Residue replacements in a minibinder against an SMI1 / KNR4 family protein

The target is an SMI1 / KNR4 family (SUKH-1) protein from Streptosporangiales.

Target sequence: MNITEINGLPLPRELLDLLDSGRWRVPDDRARLAEVFGDRPVQPVFYQVDLMLSENAAWAGETSPYYLGEPDPIRPPGDIDPRRSLLIGDLGPDLPFALDYRGPGEPGVCYLASWGDRWVTVAESVADLAVRCGL

Starting binder: MSEEARKVLEYVEELKKKGVKLVVSRETYVKAIYRNHFSMRRYVEADLEEFFPKEEYTLDDMAEAFIAFGEKYEPENLAKKLRYVIESLLAQ

Structure prediction before any mutation:
Amino acid sequence: MNITEINGLPLPRELLDLLDSGRWRVPDDRARLAEVFGDRPVQPVFYQVDLMLSENAAWAGETSPYYLGEPDPIRPPGDIDPRRSLLIGDLGPDLPFALDYRGPGEPGVCYLASWGDRWVTVAESVADLAVRCGL
Amino acid sequence: MSEEARKVLEYVEELKKKGVKLVVSRETYVKAIYRNHFSMRRYVEADLEEFFPKEEYTLDDMAEAFIAFGEKYEPENLAKKLRYVIESLLAQ
Repeated sequence: MNITEINGLPLPRELLDLLDSGRWRVPDDRARLAEVFGDRPVQPVFYQVDLMLSENAAWAGETSPYYLGEPDPIRPPGDIDPRRSLLIGDLGPDLPFALDYRGPGEPGVCYLASWGDRWVTVAESVADLAVRCGL
Repeated sequence: MSEEARKVLEYVEELKKKGVKLVVSRETYVKAIYRNHFSMRRYVEADLEEFFPKEEYTLDDMAEAFIAFGEKYEPENLAKKLRYVIESLLAQ
């Protein structure tokens, strides 16, 4: 599968490399994963391309207020913008993490923390996330 | 009983004390779950008959089903999730 973008947003090269090499998967070290995200993973999944496509099909157009985090008038719409982000995994169920394309350079990784109230930054890029998780 | 299950039951009891009455079909209840919590969809679909076997759901039935689902899948914020579902059903 040679998908290079979803919802008009380009997938980072490091993510494509991890997908192609089979390294984009939940690391065995769950304690390390929990440290990176600040939450205990219950049913974590790092989305392969097919699931990434299906989860993001609803994301931009059908996002419930439940997933929007805090509003921010300086950086609207707030913690996340469904039209400028891509879901790439879930610590699950229903604790997604996503790429945020609103900044300069490579998209950072943000995560809907366990309260469901806030998205927080957990890595500067997919490459940074990969190093932190030991992928 | 988990703390989240207790919060679910407390929420439903408060609604009943306020005189809220709600009876919906399984299809209506499950669609409300999908609409409000789309990334739970794949888990609900996988075990639909196990956790949502009834044809109709009262507030008590909704709470019971959601708690049983939560025991298997351990979603965070179970009570908050149910509140979003029920509020969306009541807003119709």

Every structure and outcome here is a computational prediction, and none has been measured.

Trial 1 makes R41Y in the binder's helix 3, and predicted affinity comes out ahead of the starting design. Neither arginine nor tyrosine keeps a steady contact with the target. Nearby, however, binder Phe38 gains packing against target Glu55 and Ala58, and binder Ser39 against target Tyr67, so the benefit may be indirect. This variant becomes the parent, the best design so far, on which further replacements are made.

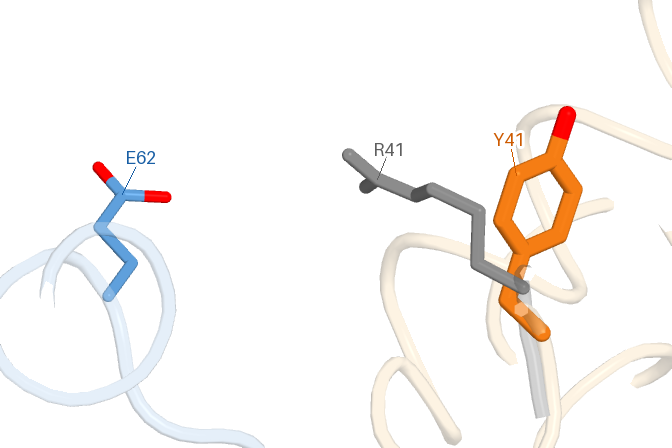
R41Y near target Glu62, with the old side chain in gray, the new one in orange and the target's residues in blue. Dashes in these pictures mark polar contacts in a single prediction; the text follows the consensus of the predictions, so the two can differ.

Trial 2 makes K81V in helix 5, and predicted affinity is sharply reduced. Binder Lys81 hydrogen-bonds to target Tyr66 and forms a salt bridge with target Asp94, packing against both. A short, uncharged valine can supply neither polar interaction, which may be why the variant has no reliable placement on the target.

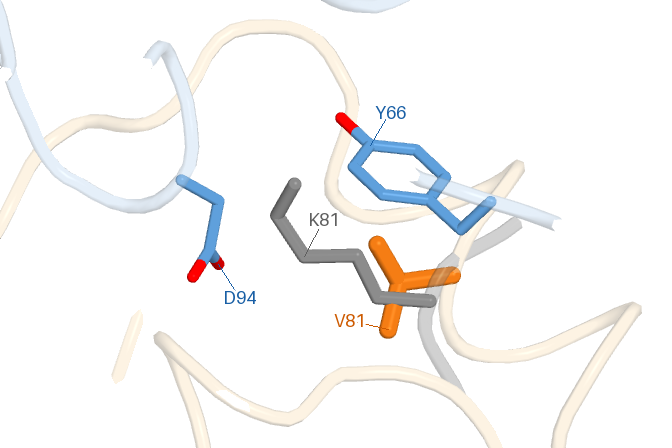
K81V with target Tyr66 and Asp94.

In trial 3, K80V, also in helix 5, is predicted to diminish binding greatly. Binder Lys80 lies against target Tyr66 and pairs its charge with target Asp117. With valine, the bound arrangement is uncertain. Lysine probably serves twice here, its hydrocarbon stem meeting the ring and its amine meeting the acid.

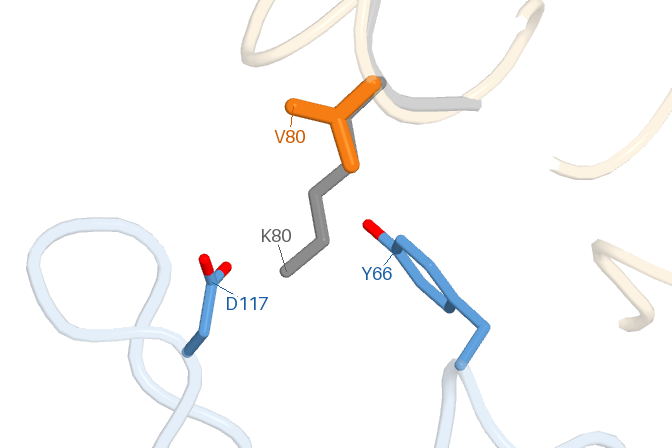
K80V laid onto the parent's pose, with target Tyr66 and Asp117.

Should the binder carry H37K, as in trial 4, its affinity is expected to fall steeply. Binder His37, in the loop before helix 3, rests against target Tyr66. A flexible lysine may be a poor substitute for that flat ring, though the variant gives no dependable complex to inspect.

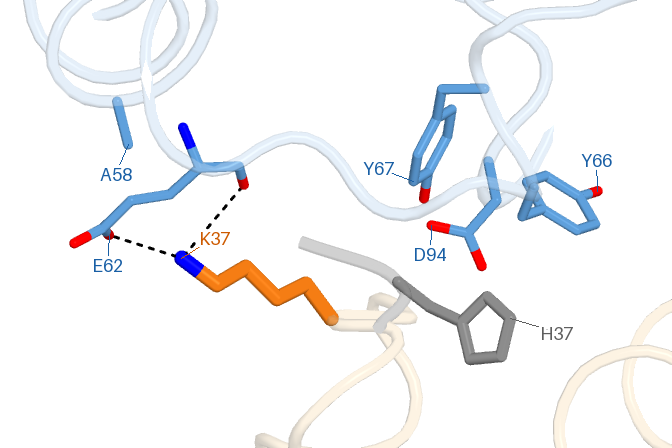
H37K with target Tyr66, Tyr67 and Asp94 among its neighbours.

Trial 5 evaluates F38V, which is predicted to bind far more weakly than the parent. From helix 3, binder Phe38 nestles among target Glu55, Ala58, Trp59, Tyr67 and Leu87, while its backbone hydrogen-bonds to that tyrosine. Valine is probably too small to fill this largely hydrophobic site, and no convincing bound structure emerges.

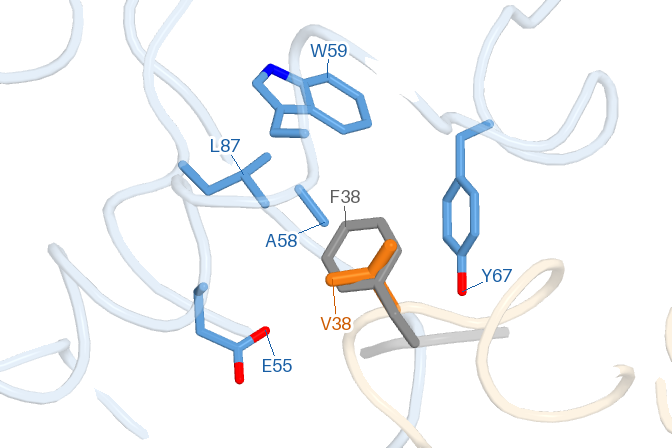
F38V with target Glu55, Ala58, Trp59, Tyr67 and Leu87.

Following S39L in trial 6, the modelled complex is much less stable. Binder Ser39, in helix 3, hydrogen-bonds to target Asp90 and sits against target Tyr67 and Asp94. The leucine variant cannot be placed with confidence. It loses the hydroxyl and presumably forces a greasy branch into polar surroundings.

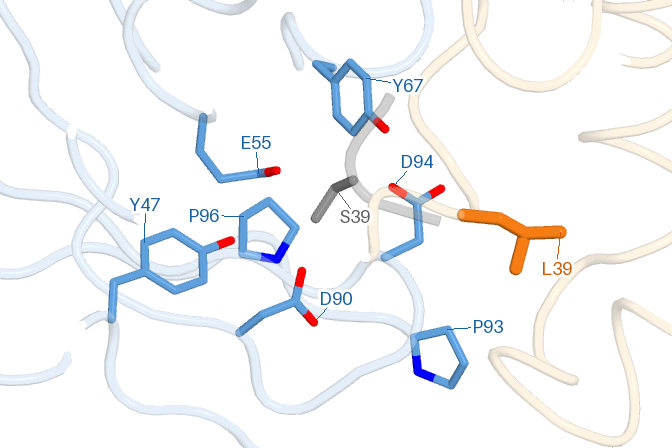
S39L laid onto the parent's pose, near target Tyr67, Asp90 and Asp94.

In trial 7, the predicted affinity of H37Q comes out far behind the parent's. Glutamine is polar and uncharged, yet it leaves the binding mode as uncertain as lysine does. Both replacements remove the ring of binder His37, suggesting that its fit against target Tyr66 is what matters.

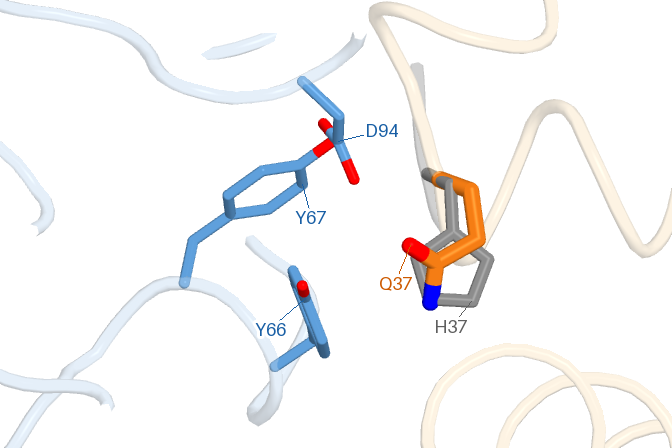
H37Q laid onto the parent's pose, with target Tyr66, Tyr67 and Asp94.

Trial 8 combines Y43W/P75L/E76K, and predicted affinity is improved. In helix 3, binder Tyr43 touches target Gln43 and Pro93 and hydrogen-bonds to the glutamine's backbone. Tryptophan gives up that bond, but its broader ring also reaches target Val45, Asp90 and Gly92. In the loop between helices 4 and 5, binder Leu75 keeps the proline's contact with target Pro93. Binder Lys76 meets target Ser114 and Trp115, whereas the glutamate meets target Leu95 and Ser114. A little packing is lost elsewhere, and the trial cannot assign credit to any one replacement. All three pass into the new parent.

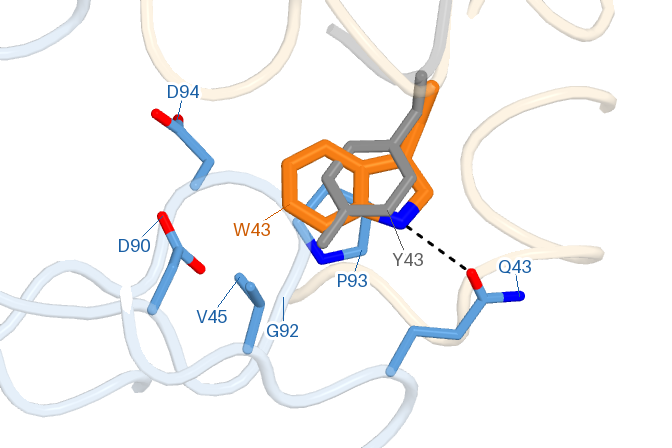
Y43W with target Gln43, Val45, Asp90, Gly92, Pro93 and Asp94.

In trial 9, E74L, in the same loop, is predicted to diminish binding. Binder Glu74 forms a salt bridge with target Arg40 and leans on target Val42. Leucine keeps only the valine contact, and binder His37 also loses a hydrogen bond to target Asp94. Packing alone apparently cannot replace the charge pair, and the parent stays.

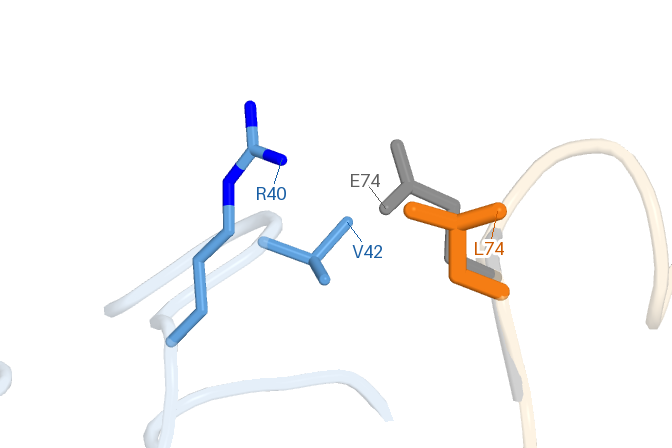
E74L with target Arg40 and Val42.

With F38Y in trial 10, affinity is expected to fall. Binder Tyr38 retains the contacts with target Trp59, Tyr67 and Leu87 but loses target Ala58. The setback is milder than with valine, suggesting that the site wants an aromatic ring but accommodates the added hydroxyl poorly.

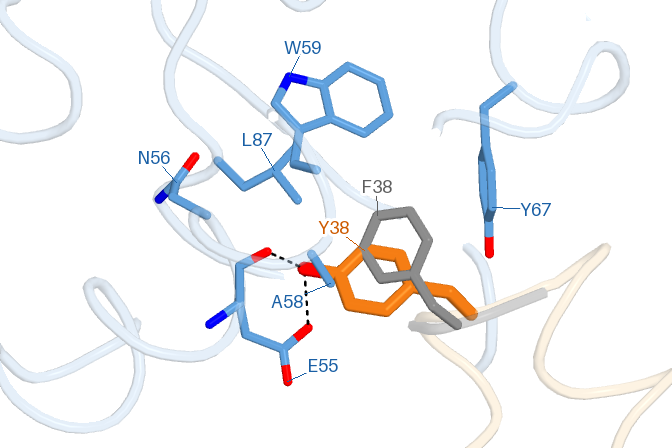
F38Y near target Ala58, Trp59, Tyr67 and Leu87.

Trial 11 evaluates S39D, which is predicted to bind more strongly than the parent. Binder Asp39 keeps the backbone bond to target Tyr67 and trades serine's hydrogen bond to target Asp90 for bonds to target Tyr47 and the backbone of target Asp94 and Leu95. It also packs more widely, reaching target Pro96. Its charge lies close to target Glu55 and Asp90, but binder Arg42 gains a salt bridge to the latter. That bridge and the new hydrogen bonds plausibly outweigh the repulsion. S39D is carried forward.

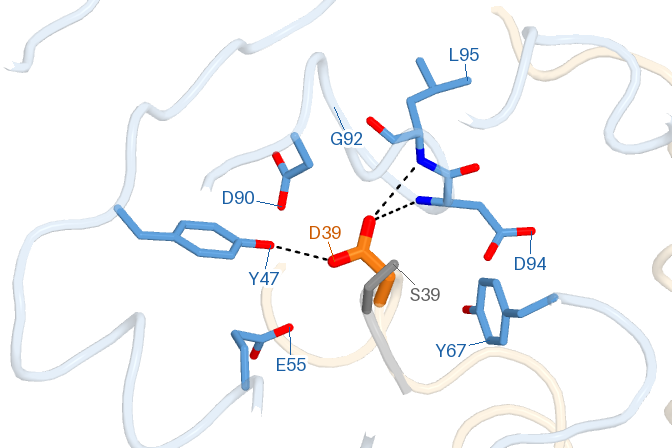
S39D near target Tyr47, Glu55, Tyr67, Asp90, Asp94 and Leu95.

Following M40V in trial 12, the computed complex is much less stable. Binder Met40, in helix 3, spans target Pro93 and Asp94, while valine reaches only the aspartate. Hydrogen bonds from binder His37 to target Asp94 and from binder Asp39 to target Tyr47 also disappear. The short, branched side chain may unsettle this whole stretch.

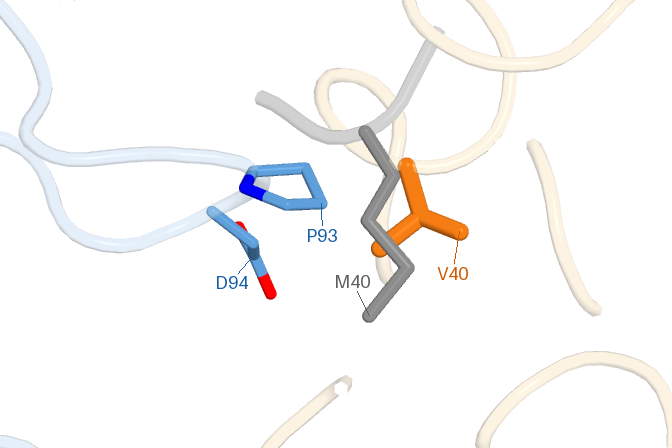
M40V with target Pro93 and Asp94.

In trial 13, K81Y comes out far behind the parent in predicted affinity. Binder Tyr81 still hydrogen-bonds to target Tyr66 and adds packing against target Trp115, but the salt bridge to target Asp94 is gone. Since valine also fares badly here, the positive charge looks like the important feature.

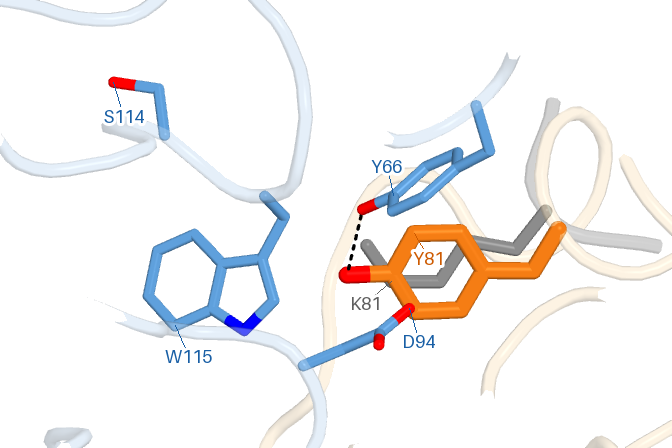
K81Y with target Tyr66, Asp94, Ser114 and Trp115.

After D39R in trial 14, predicted affinity is greatly reduced. Binder Arg39 forms a salt bridge with target Glu55 but gives up the hydrogen bonds to target Tyr47, Tyr67, Asp94 and Leu95. Taken with serine and leucine, this suggests that the site favors a short hydrogen-bonding side chain, even over a complementary charge.

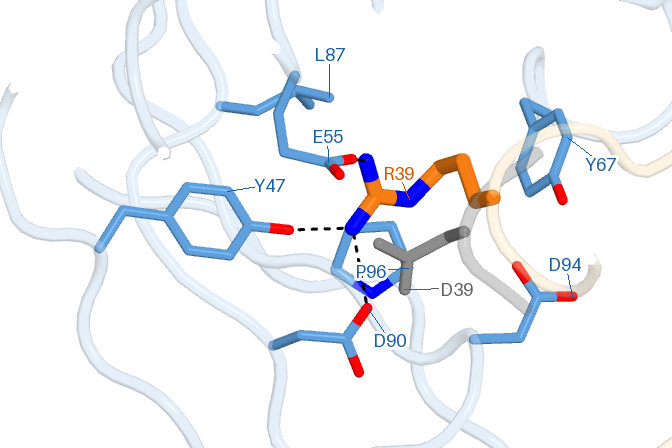
D39R near target Tyr47, Glu55, Tyr67, Leu87 and Pro96.

In trial 15, E4K in helix 1 is predicted to diminish binding severely. Binder Glu4 touches target Trp115, whereas lysine finds no lasting partner. Elsewhere, binder Asp39 loses bonds to the target backbone, and binder Arg42 loses its bridge to target Asp90. The local contact alone does not explain so large an effect.

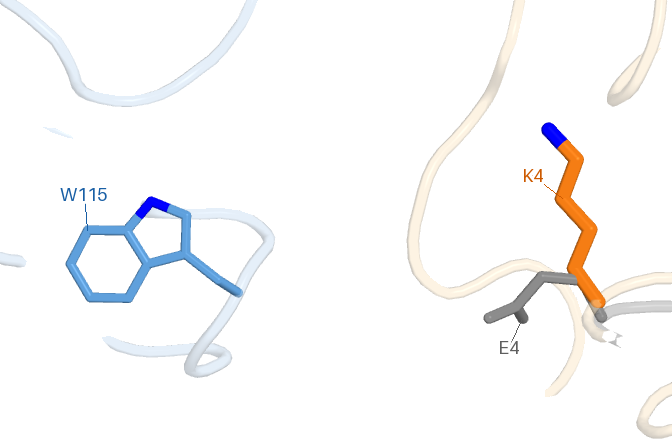
E4K with target Trp115.

Should the binder carry K76E, as in trial 16, its affinity is expected to drop a long way. Restoring this loop's original glutamate keeps contact with target Ser114 but loses target Trp115. Binder Asn77 also stops packing against that tryptophan, and binder Lys80 loses a hydrogen bond to the backbone of target Gly116. This isolates one replacement from trial 8 and supports binder Lys76 in the present parent, perhaps because its long stem suits the indole ring.

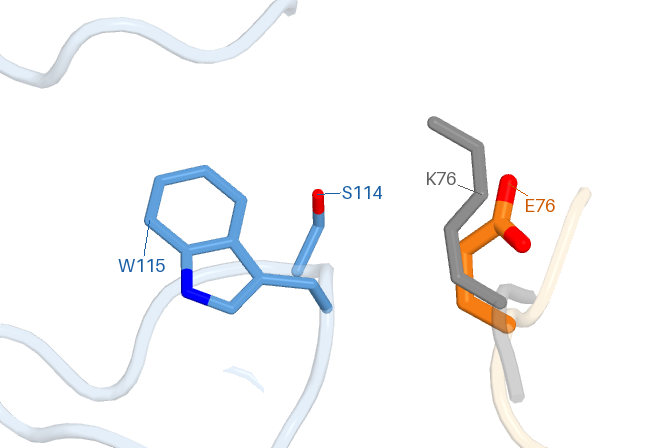
K76E with target Ser114 and Trp115.

Trial 17 evaluates F38D/E74Y/N77Q, which is predicted to bind far more weakly than the parent. Binder Asp38 brings charge to a hydrophobic site, and binder Tyr74 cannot form the salt bridge to target Arg40. Binder Gln77 lengthens a loop side chain that, as asparagine, bonds to the backbone of target Trp115. No trustworthy complex results, and the loss cannot be divided among the three.

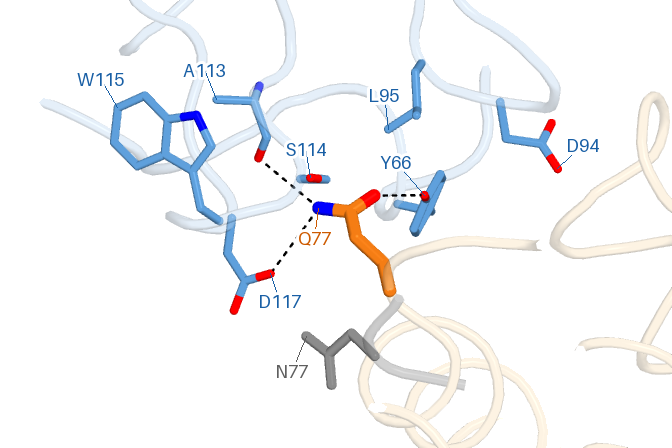
N77Q near target Ser114, Trp115 and Asp117.

The best design overall is the one from trial 11. It carries S39D/R41Y/Y43W/P75L/E76K and is predicted to bind far better than the start, with a confidently modelled interface.

Final binder: MSEEARKVLEYVEELKKKGVKLVVSRETYVKAIYRNHFDMYRWVEADLEEFFPKEEYTLDDMAEAFIAFGEKYELKNLAKKLRYVIESLLAQ

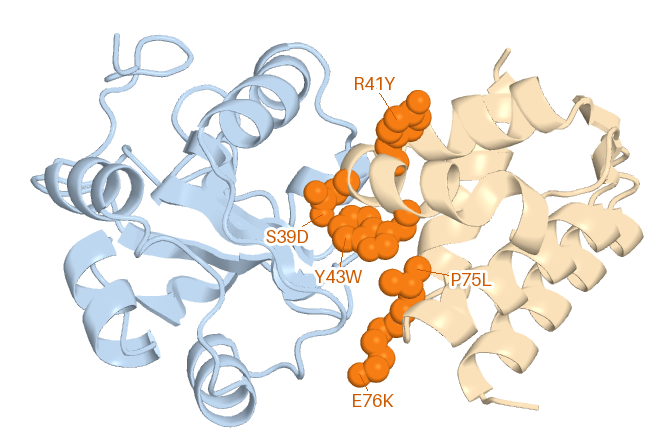
The final complex, with the target pale blue, the binder pale orange and the side chains that differ from the start as orange spheres.

For this target, the predictions favor an interface centred on binder helix 3 and the loop before it. There the binder does best with a histidine ring at 37 against target Tyr66, phenylalanine at 38 beside target Trp59, Tyr67 and Leu87, a short hydrogen-bonding aspartate at 39, and methionine's reach at 40. Binder Tyr41 appears to help indirectly, while binder Trp43 and Leu75, both against target Pro93, are supported only as part of a combination.

Around that centre, the predictions favor charged side chains with specific partners: binder Glu74 with target Arg40, binder Lys80 with target Asp117, binder Lys81 with target Asp94, and binder Glu4 and Lys76 beside target Trp115. They disfavor trading those salt bridges for packing, reversing the charges at binder positions 4 and 76, removing the rings at 37 and 38, adding a hydroxyl at 38, shortening 40, or placing a bulky side chain at 39.